Q: A tyrosine at the end of a strand, just before a glycine, marks the site on our target, a DUF1905 domain-containing protein. The binder is a 65-residue minibinder.

Target sequence: MPEFHAEVRTEARANPFIELPEAMVLALGAGKRPPLKTTINGVPYRTRVAVYGGKYYLGLRQDVVKATGAVPGSTARISLELDEAPREVEVPADLARALAATPDAKAAFDGLAFTHRKEYVRWVEEAKRLETRRTRIARMVVMLQQGVKTPG

Starting binder: NEDDIDMDMEDEKEYKKKHPELVREAREQIARVADVDPEEDPEMYFVFLLMALKKVLRARRKRNQ

Predicted starting complex, target first:
């Protein structure tokens, strides 16, 4: 796993960030916003790539800054690898089975942003009656096949 | 200096009250060129807001030259 060095930057008094080389992000093979297991000055940190204006960024929470010493203006030693563990949305078993049975819907769901995946799961789970829940699951599969990113 | 925005996330609410049109333009910029989830990563969204505000202020300055 190659390491690189990058300047720790900030805007005003926001949390610090690091710009990631595009080639390193794309080489992970998981698109433009992969979930990452990183090390920063040897300290592990899990996060997701953020994109602005065609550039790729890694944000540093204040607890990470304290643990790593990666303060604005310093140079940090960084390694990146893909975080293959699912960590964003717990999908209930009945919904998971429906998605697995419909590969194009599953692919569409997995390609959604975290918030959109969370909205769909919440919409299914908010159904109080089993009949309504089953109907929402069936509708979700159709909406995903149609490229609809949210239930509402 | 017009490009110097000295605020953190706690200051954003007051800045929006004073400069609602700048914040709206900056949010539109983010919507066009950013991929970040403000509910998942509000801190990085705020960094992008500051970057976008700088661009908006620079564009307004150039129009006045």
């Amino acid at each position: 796993m190659p390491e690189f060095h990058a300047e720790v930057r900030t805007e005003a008094r926001a949390n610090p960030f690091i710009e990631l080389p595009e080639a390193m992000v794309l080489a992970l093979g998981a698109g433009k916003r992969p979930p990452l297991k990183t090390t920063i000055n040897g300290v592990p940190y899990r996060t997701r790539v953020a994109v602005y204006g065609g550039k790729y960024y890694l944000g540093l929470r204040q607890d990470v800054v304290k643990a790593t010493g990666a303060v604005p203006g310093s140079t940090a030693r960084i390694s990146l690898e893909l975080d293959e563990a699912p960590r964003e949305v717990e999908v209930p078993a009945d919904l998971a089975r429906a998605l697995a049975a419909t590969p194009d819907a599953k692919a569409a769901f997995d390609g959604l942003a975290f918030t959109h995946r969370k909205e769909y799961v919440r919409w299914v789970e908010e159904a109080k009656r089993l009949e309504t829940r089953r109907t929402r699951i069936a509708r979700m599969v159709v909406m995903l096949q149609q490229g609809v990113k949210t239930p509402g | 200096n017009e490009d110097d925005i000295d605020m953190d996330m706690e200051d954003e609410k007051e800045y929006k009250k004073k400069h609602p049109e700048l914040v709206r333009e900056a949010r539109e910029q983010i919507a066009r060129v950013a991929d970040v989830d403000p509910e998942e990563d509000p801190e990085m969204y705020f960094v992008f807001l500051l970057m976008a505000l700088k661009k908006v202020l620079r564009a307004r300055r150039k129009r006045n030259q």

How does it sit?

A: Every structure and every effect on binding described here is predicted by computation, not measured. The binder's third helix lies across the target's F17, Y52 and Y57. The loop after its second helix runs along target A50 and V51, and an acidic stretch near its N-terminus meets target R13. Each trial is compared with the current lead, initially the starting design.

Q: The first trial makes A34L and E43D. What happens?

A: The result is a poorer predicted binder. In the binder's loop, A34 rests against target Y52, whereas the bulkier leucine only grazes it and V51. In the third helix, D43 hydrogen-bonds to target N15, where glutamate simply packed. The acidic stretch also rearranges around target R13: D6, M7 and D11 let go, while D8 and E10 add contacts. Either mutation could be responsible.

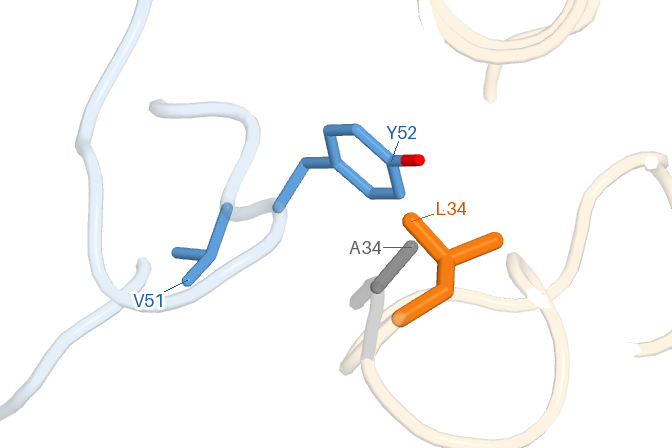
A34L beside target V51 and Y52, with the old side chain in gray, the new one in orange and the target's residues in blue. In every panel, a dashed line is a polar contact in that particular model; the text counts only contacts that most of the models share.

Q: What about L22I with V33I, both in the second helix?

A: Predicted binding is essentially unchanged, so the starting design stays. Position 22 has no steady contact with the target either way. I33, like valine, packs against target Y52 and G53 and forms a backbone hydrogen bond with G53, so the extra carbon seems to add little.

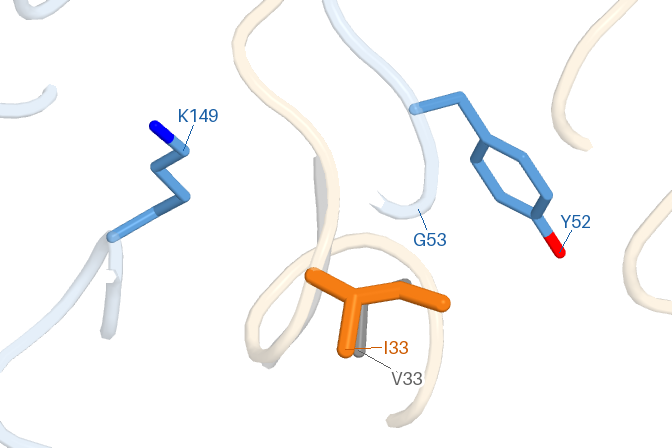
V33I near target Y52, G53 and K149, with the old binder laid onto the new pose.

Q: And D37N with L50V?

A: The predicted effect is about neutral, and neither is kept. Binder D37, in a loop, hydrogen-bonds to target T115, while asparagine loses that and merely brushes target R33. In the third helix, V50 retains leucine's contact with target E11 and adds A12. Binder D6 also gains a backbone hydrogen bond to target R13. The gains and losses may cancel.

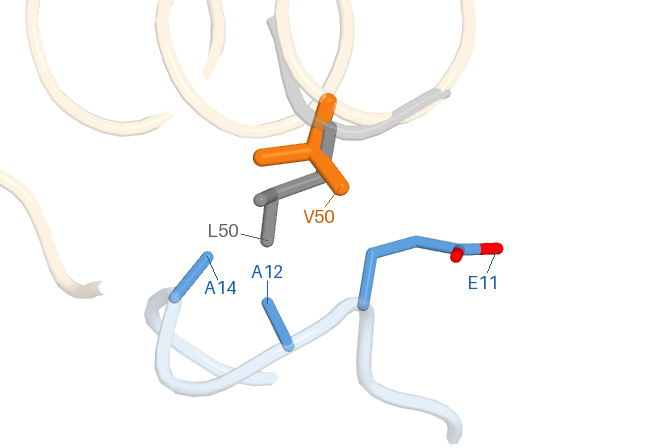
L50V with target E11, A12 and A14.

Q: How does the binder respond to V36I and M51F?

A: The modelled interface improves, and this becomes the current lead. Both positions keep their partners: the loop's I36 touches target A50, and the third helix's F51 lies against target E11, F17, Y52 and Y57. A rigid aromatic ring plausibly fills that aromatic patch better than flexible methionine, though this trial cannot divide the credit.

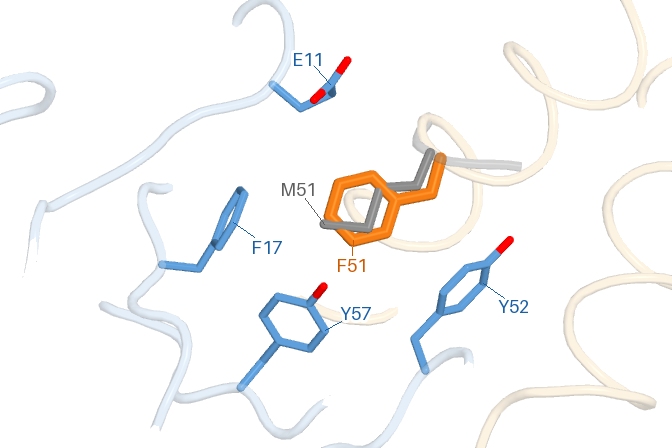
M51F among target E11, F17, Y52 and Y57.

Q: Suppose I36V restores the valine, alongside D6N.

A: Predicted binding stays about level, and the current lead keeps I36. Binder N6 replaces aspartate's salt bridge to target R13 with hydrogen bonds. V36 still touches target A50, which binder M44 now reaches too. This hints that F51 matters more than I36, although D6N could mask a loss.

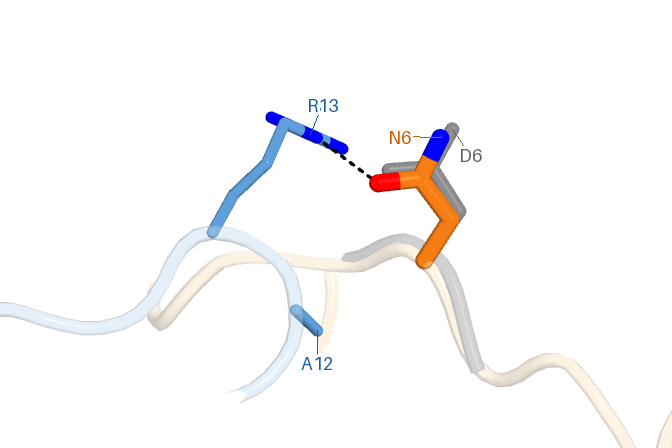
D6N near target A12 and R13, with the old binder laid onto the new pose.

Q: What do D6L and I30G do?

A: They are expected to reduce affinity. Leucine cannot pair with target R13 and only skims A12. Binder D8 loses its hold on that arginine as well, although M7 and E10 make new contacts in the area. Position 30 hardly reaches target Y52 before or after, but glycine may destabilize the second helix, so there are two possible causes.

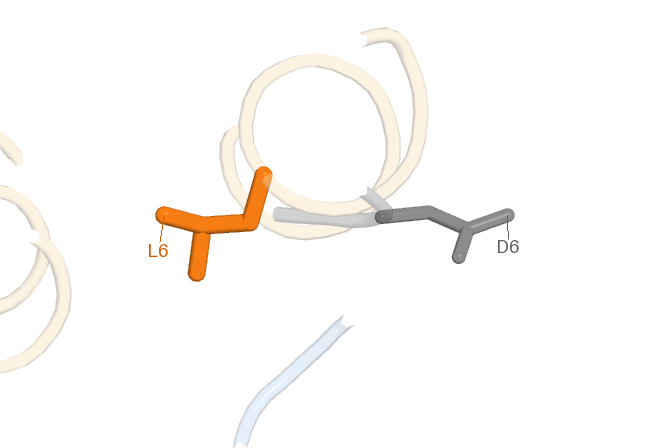
D6L, with the old binder laid onto the new pose and no target residue close enough to be drawn.

Q: What follows from D35I together with F51M?

A: The modelled interface deteriorates. Binder I35 keeps its packing and backbone hydrogen bond with target V51, but loses all of aspartate's contacts with target R33, whose charged side chain would favor a polar neighbor. M51 touches the same residues as phenylalanine, perhaps less snugly. Both may contribute.

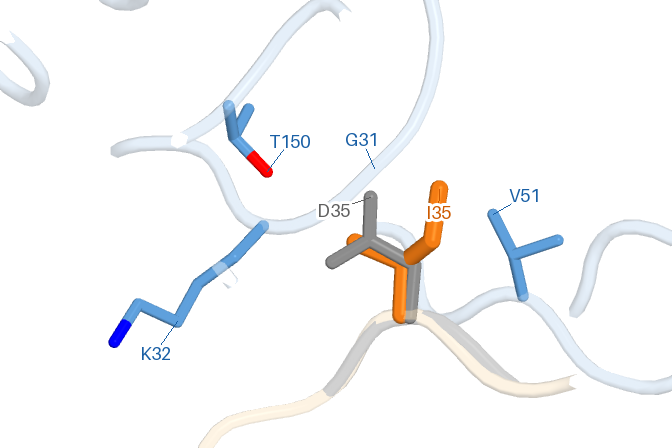
D35I near target G31, K32, V51 and T150, with the old binder laid onto the new pose.

Q: Position 35 changes again with D35E, paired with I5L. How does that go?

A: This is a better predicted binder, and it takes over as the current lead, carrying L5, E35, I36 and F51. Binder E35 preserves the packing and backbone hydrogen bonds with target R33 and V51, yet the salt bridge to R33 disappears. L5, near the N-terminus, only grazes target A12, as isoleucine does. The contacts don't explain the gain, but they suggest that this salt bridge is dispensable.

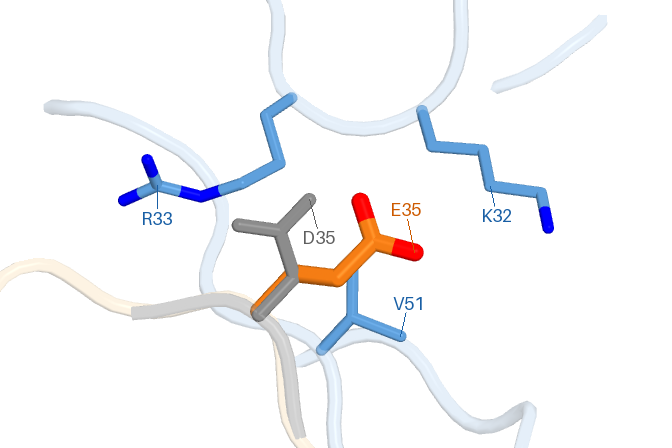
D35E beside target K32, R33 and V51.

Q: What is the effect of N1S and M9L?

A: The predicted effect is negative. The binder's first residue stays clear of the target, and L9, in the first helix, makes only a glancing new contact with target R13. Nearby, however, binder D6 and M7 lose their bonds to that arginine. The mutations may act indirectly, by shifting the N-terminal loop.

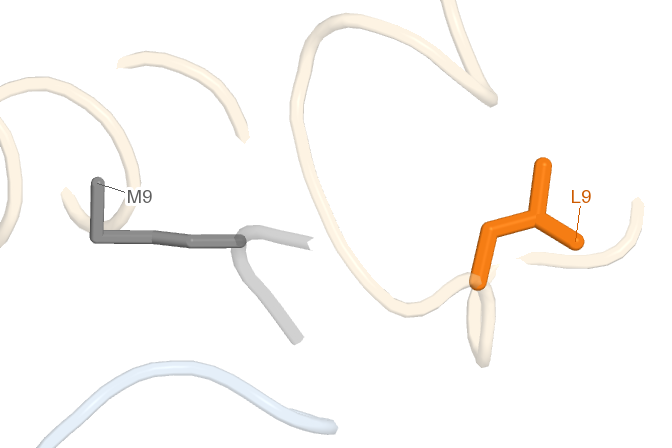
M9L, with the old binder laid onto the new pose and no target residue near enough to be drawn.

Q: And if the trial is E12V with K55E?

A: Predicted binding is reduced. In the third helix, E55 gains packing and a hydrogen bond with target Y52, which lysine lacks, and binder L50 reaches target A12. V12 stays off the target, but D6 and M7 again release R13. Valine is a poor helix former and might disturb the first helix, outweighing the new contacts.

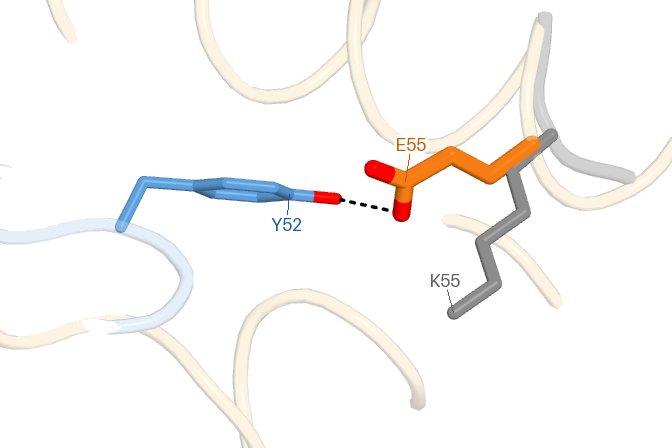
K55E next to target Y52.

Q: How do V33H and F48M fare?

A: The modelled interface deteriorates sharply. Binder H33 keeps valine's contacts with target Y52 and G53. The visible loss is in the third helix, where F48 spans target A50, V51, Y52 and Y57, and methionine no longer reaches Y57. That suggests the broad ring matters, though a cost from the more polar histidine can't be excluded.

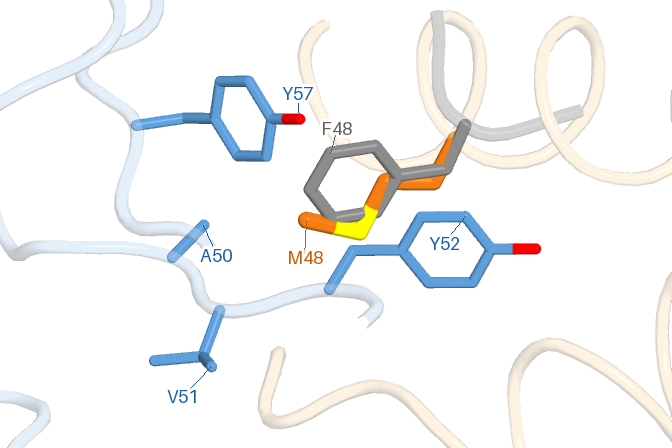
F48M with target A50, V51, Y52 and Y57.

Q: What about the neighbors L50I and F51A?

A: They give a far poorer predicted binder, with no reliable placement on the target, so new contacts can't be described. In the current lead, L50 touches target E11, while F51 also covers target F17, Y52 and Y57. Alanine would probably leave a gap there. Since valine at 50 appears tolerable, F51A is the likelier cause.

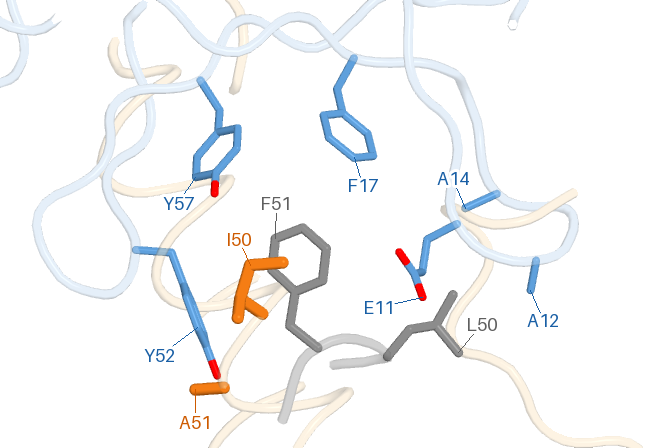
F51A and L50I laid onto the earlier design's pose, with target E11, A12, A14, F17, Y52 and Y57.

Q: D6N returns, this time with D8Q. What is the outcome?

A: The pair is expected to reduce affinity. Both binder aspartates form salt bridges with target R13. Afterwards, Q8 offers only a hydrogen bond, N6 has no lasting contact, and binder M7 and D11 also detach from the arginine. D6N seems tolerated in the earlier trial, so D8 may matter more, or removing both charges may be too much.

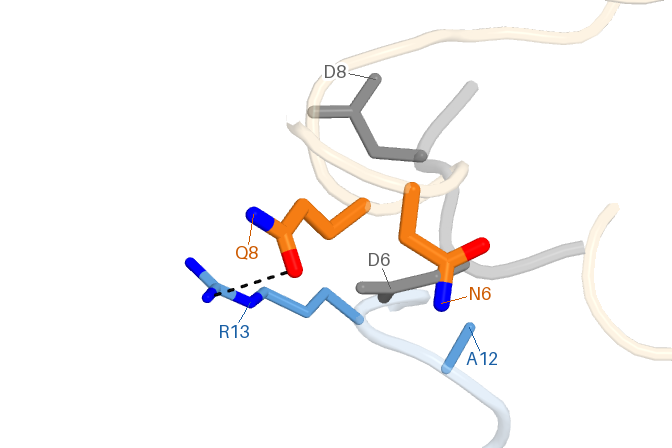
D8Q and D6N near target A12 and R13.

Q: What happens with E40W and M44V?

A: Predicted binding is greatly reduced, and the binder's position becomes uncertain. In the current lead, the loop residue E40 forms a salt bridge with target R48, and M44 in the third helix lies against target F17 and Y57. Tryptophan cannot supply the charge, and valine may be too short to reach the rings. Their shares can't be separated.

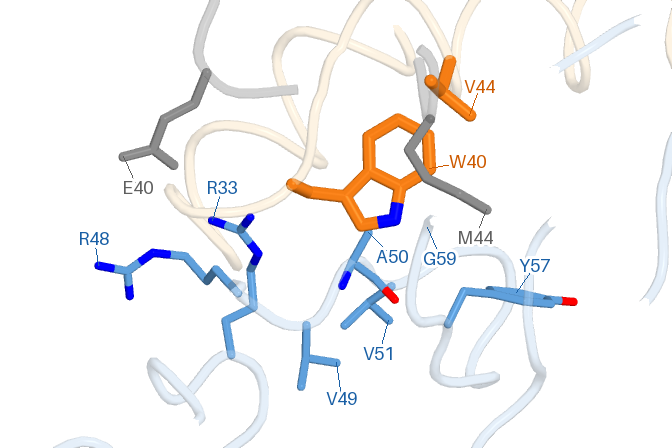
E40W and M44V laid onto the earlier design's pose, with target residues including R33, R48, A50 and Y57.

Q: And V33R with V47E?

A: The predicted effect is strongly negative, with no trustworthy model of the complex. Binder V33 normally rests on target Y52, and V47, in the third helix, on target F17. Both mutations put a charge where a small nonpolar side chain meets an aromatic ring, and shielding such charges from water would probably be costly.

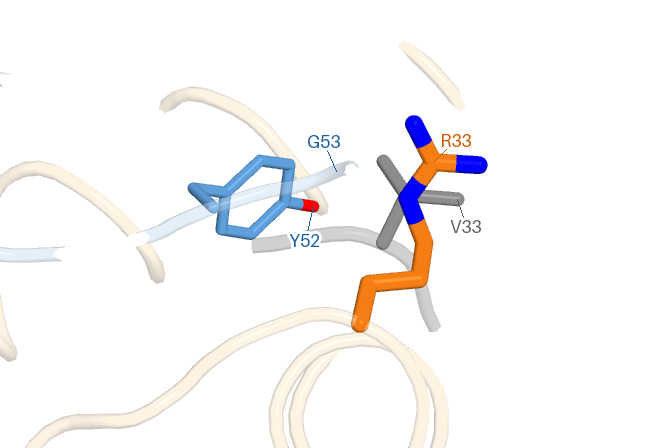
V33R near target Y52 and G53.

Q: How does V47F combine with F48R?

A: They are expected to reduce affinity severely, and no dependable binding arrangement emerges. Phenylalanine at binder position 47 might crowd target F17. Arginine at 48 would replace the ring lying on target A50, V51, Y52 and Y57 with a charged group. Both trials that remove F48 fare much worse in the predictions, though each includes another mutation.

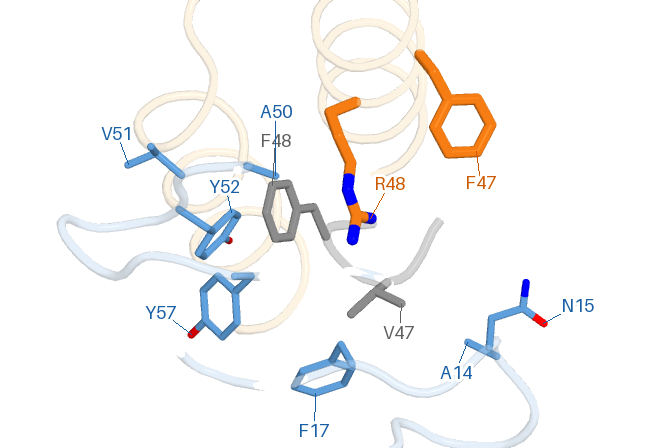
F48R and V47F laid onto the earlier design's pose, with target residues including F17, A50, V51, Y52 and Y57.

Q: What does L5F do alongside I36V?

A: The variant is a poorer predicted binder. F5 loses leucine's faint contact with target A12, and neighboring D6 loses its backbone hydrogen bond to target R13. V36 still meets target A50. Given the earlier neutral trial containing I36V, the bulky ring in the N-terminal loop is the more likely cause, though unproven.

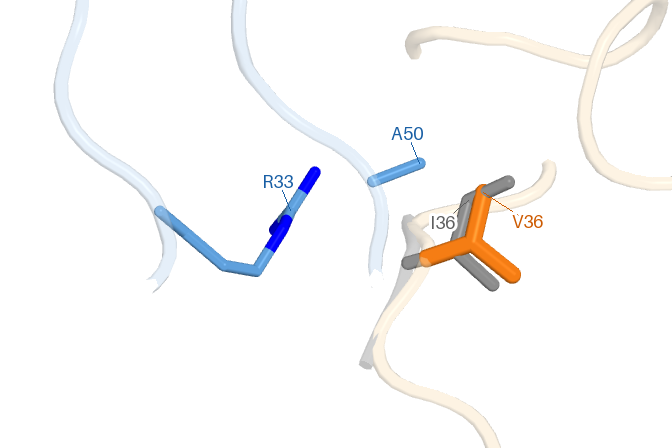
I36V beside target R33 and A50.

Q: And E43T with F46S, in the third helix?

A: Predicted binding is reduced. Binder T43 still packs against target N15, but the small, polar S46 loses phenylalanine's contact with target A14. Binder M44 gains a contact with target A50, while D6 and D11 lose their salt bridges to R13. F46 may help steady the target loop carrying that arginine, though E43T could also contribute.

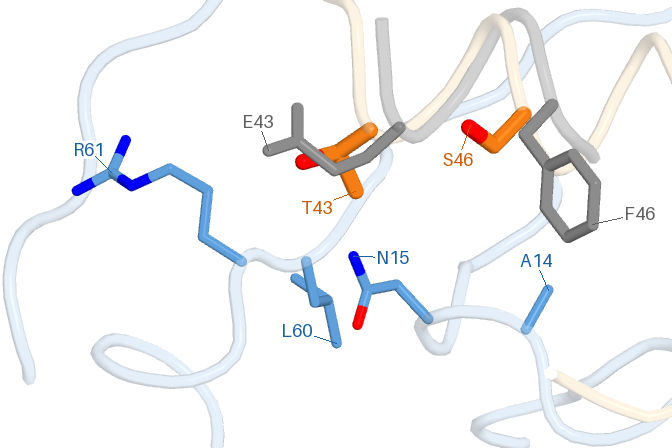
E43T and F46S with target A14, N15, L60 and R61.

Q: Which design comes out best overall?

A: The one carrying I5L, D35E, V36I and M51F. It is a better predicted binder than the start, and its interface is modelled with confidence.

Final binder: NEDDLDMDMEDEKEYKKKHPELVREAREQIARVAEIDPEEDPEMYFVFLLFALKKVLRARRKRNQ

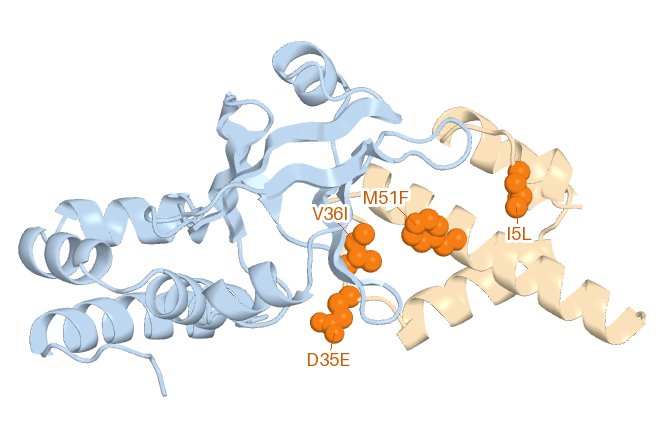
The whole final complex, with the target in pale blue, the binder in pale orange and the side chains that differ from the start as orange spheres.

Q: What does this target want from a binder?

A: The predictions favor a nonpolar helix face over target F17, Y52 and Y57, with phenylalanine at binder positions 48 and 51, methionine at 44 and a compact valine at 47. Binder F46 covers target A14 beside it.

Along the target's strand, they favor valine or isoleucine at binder positions 33 and 36, a small residue at 34 and glutamate at 35, with backbone hydrogen bonds to target V51 and G53. Around the edge, the best model pairs opposite charges: binder D6, D8 and D11 with target R13, binder E40 with target R48, and binder K54 with target E11.

They disfavor shrinking the central aromatic side chains, putting charges into the nonpolar face, and loosening the hold on target R13, even indirectly. Because the mutations come in pairs, each single-position preference remains an inference.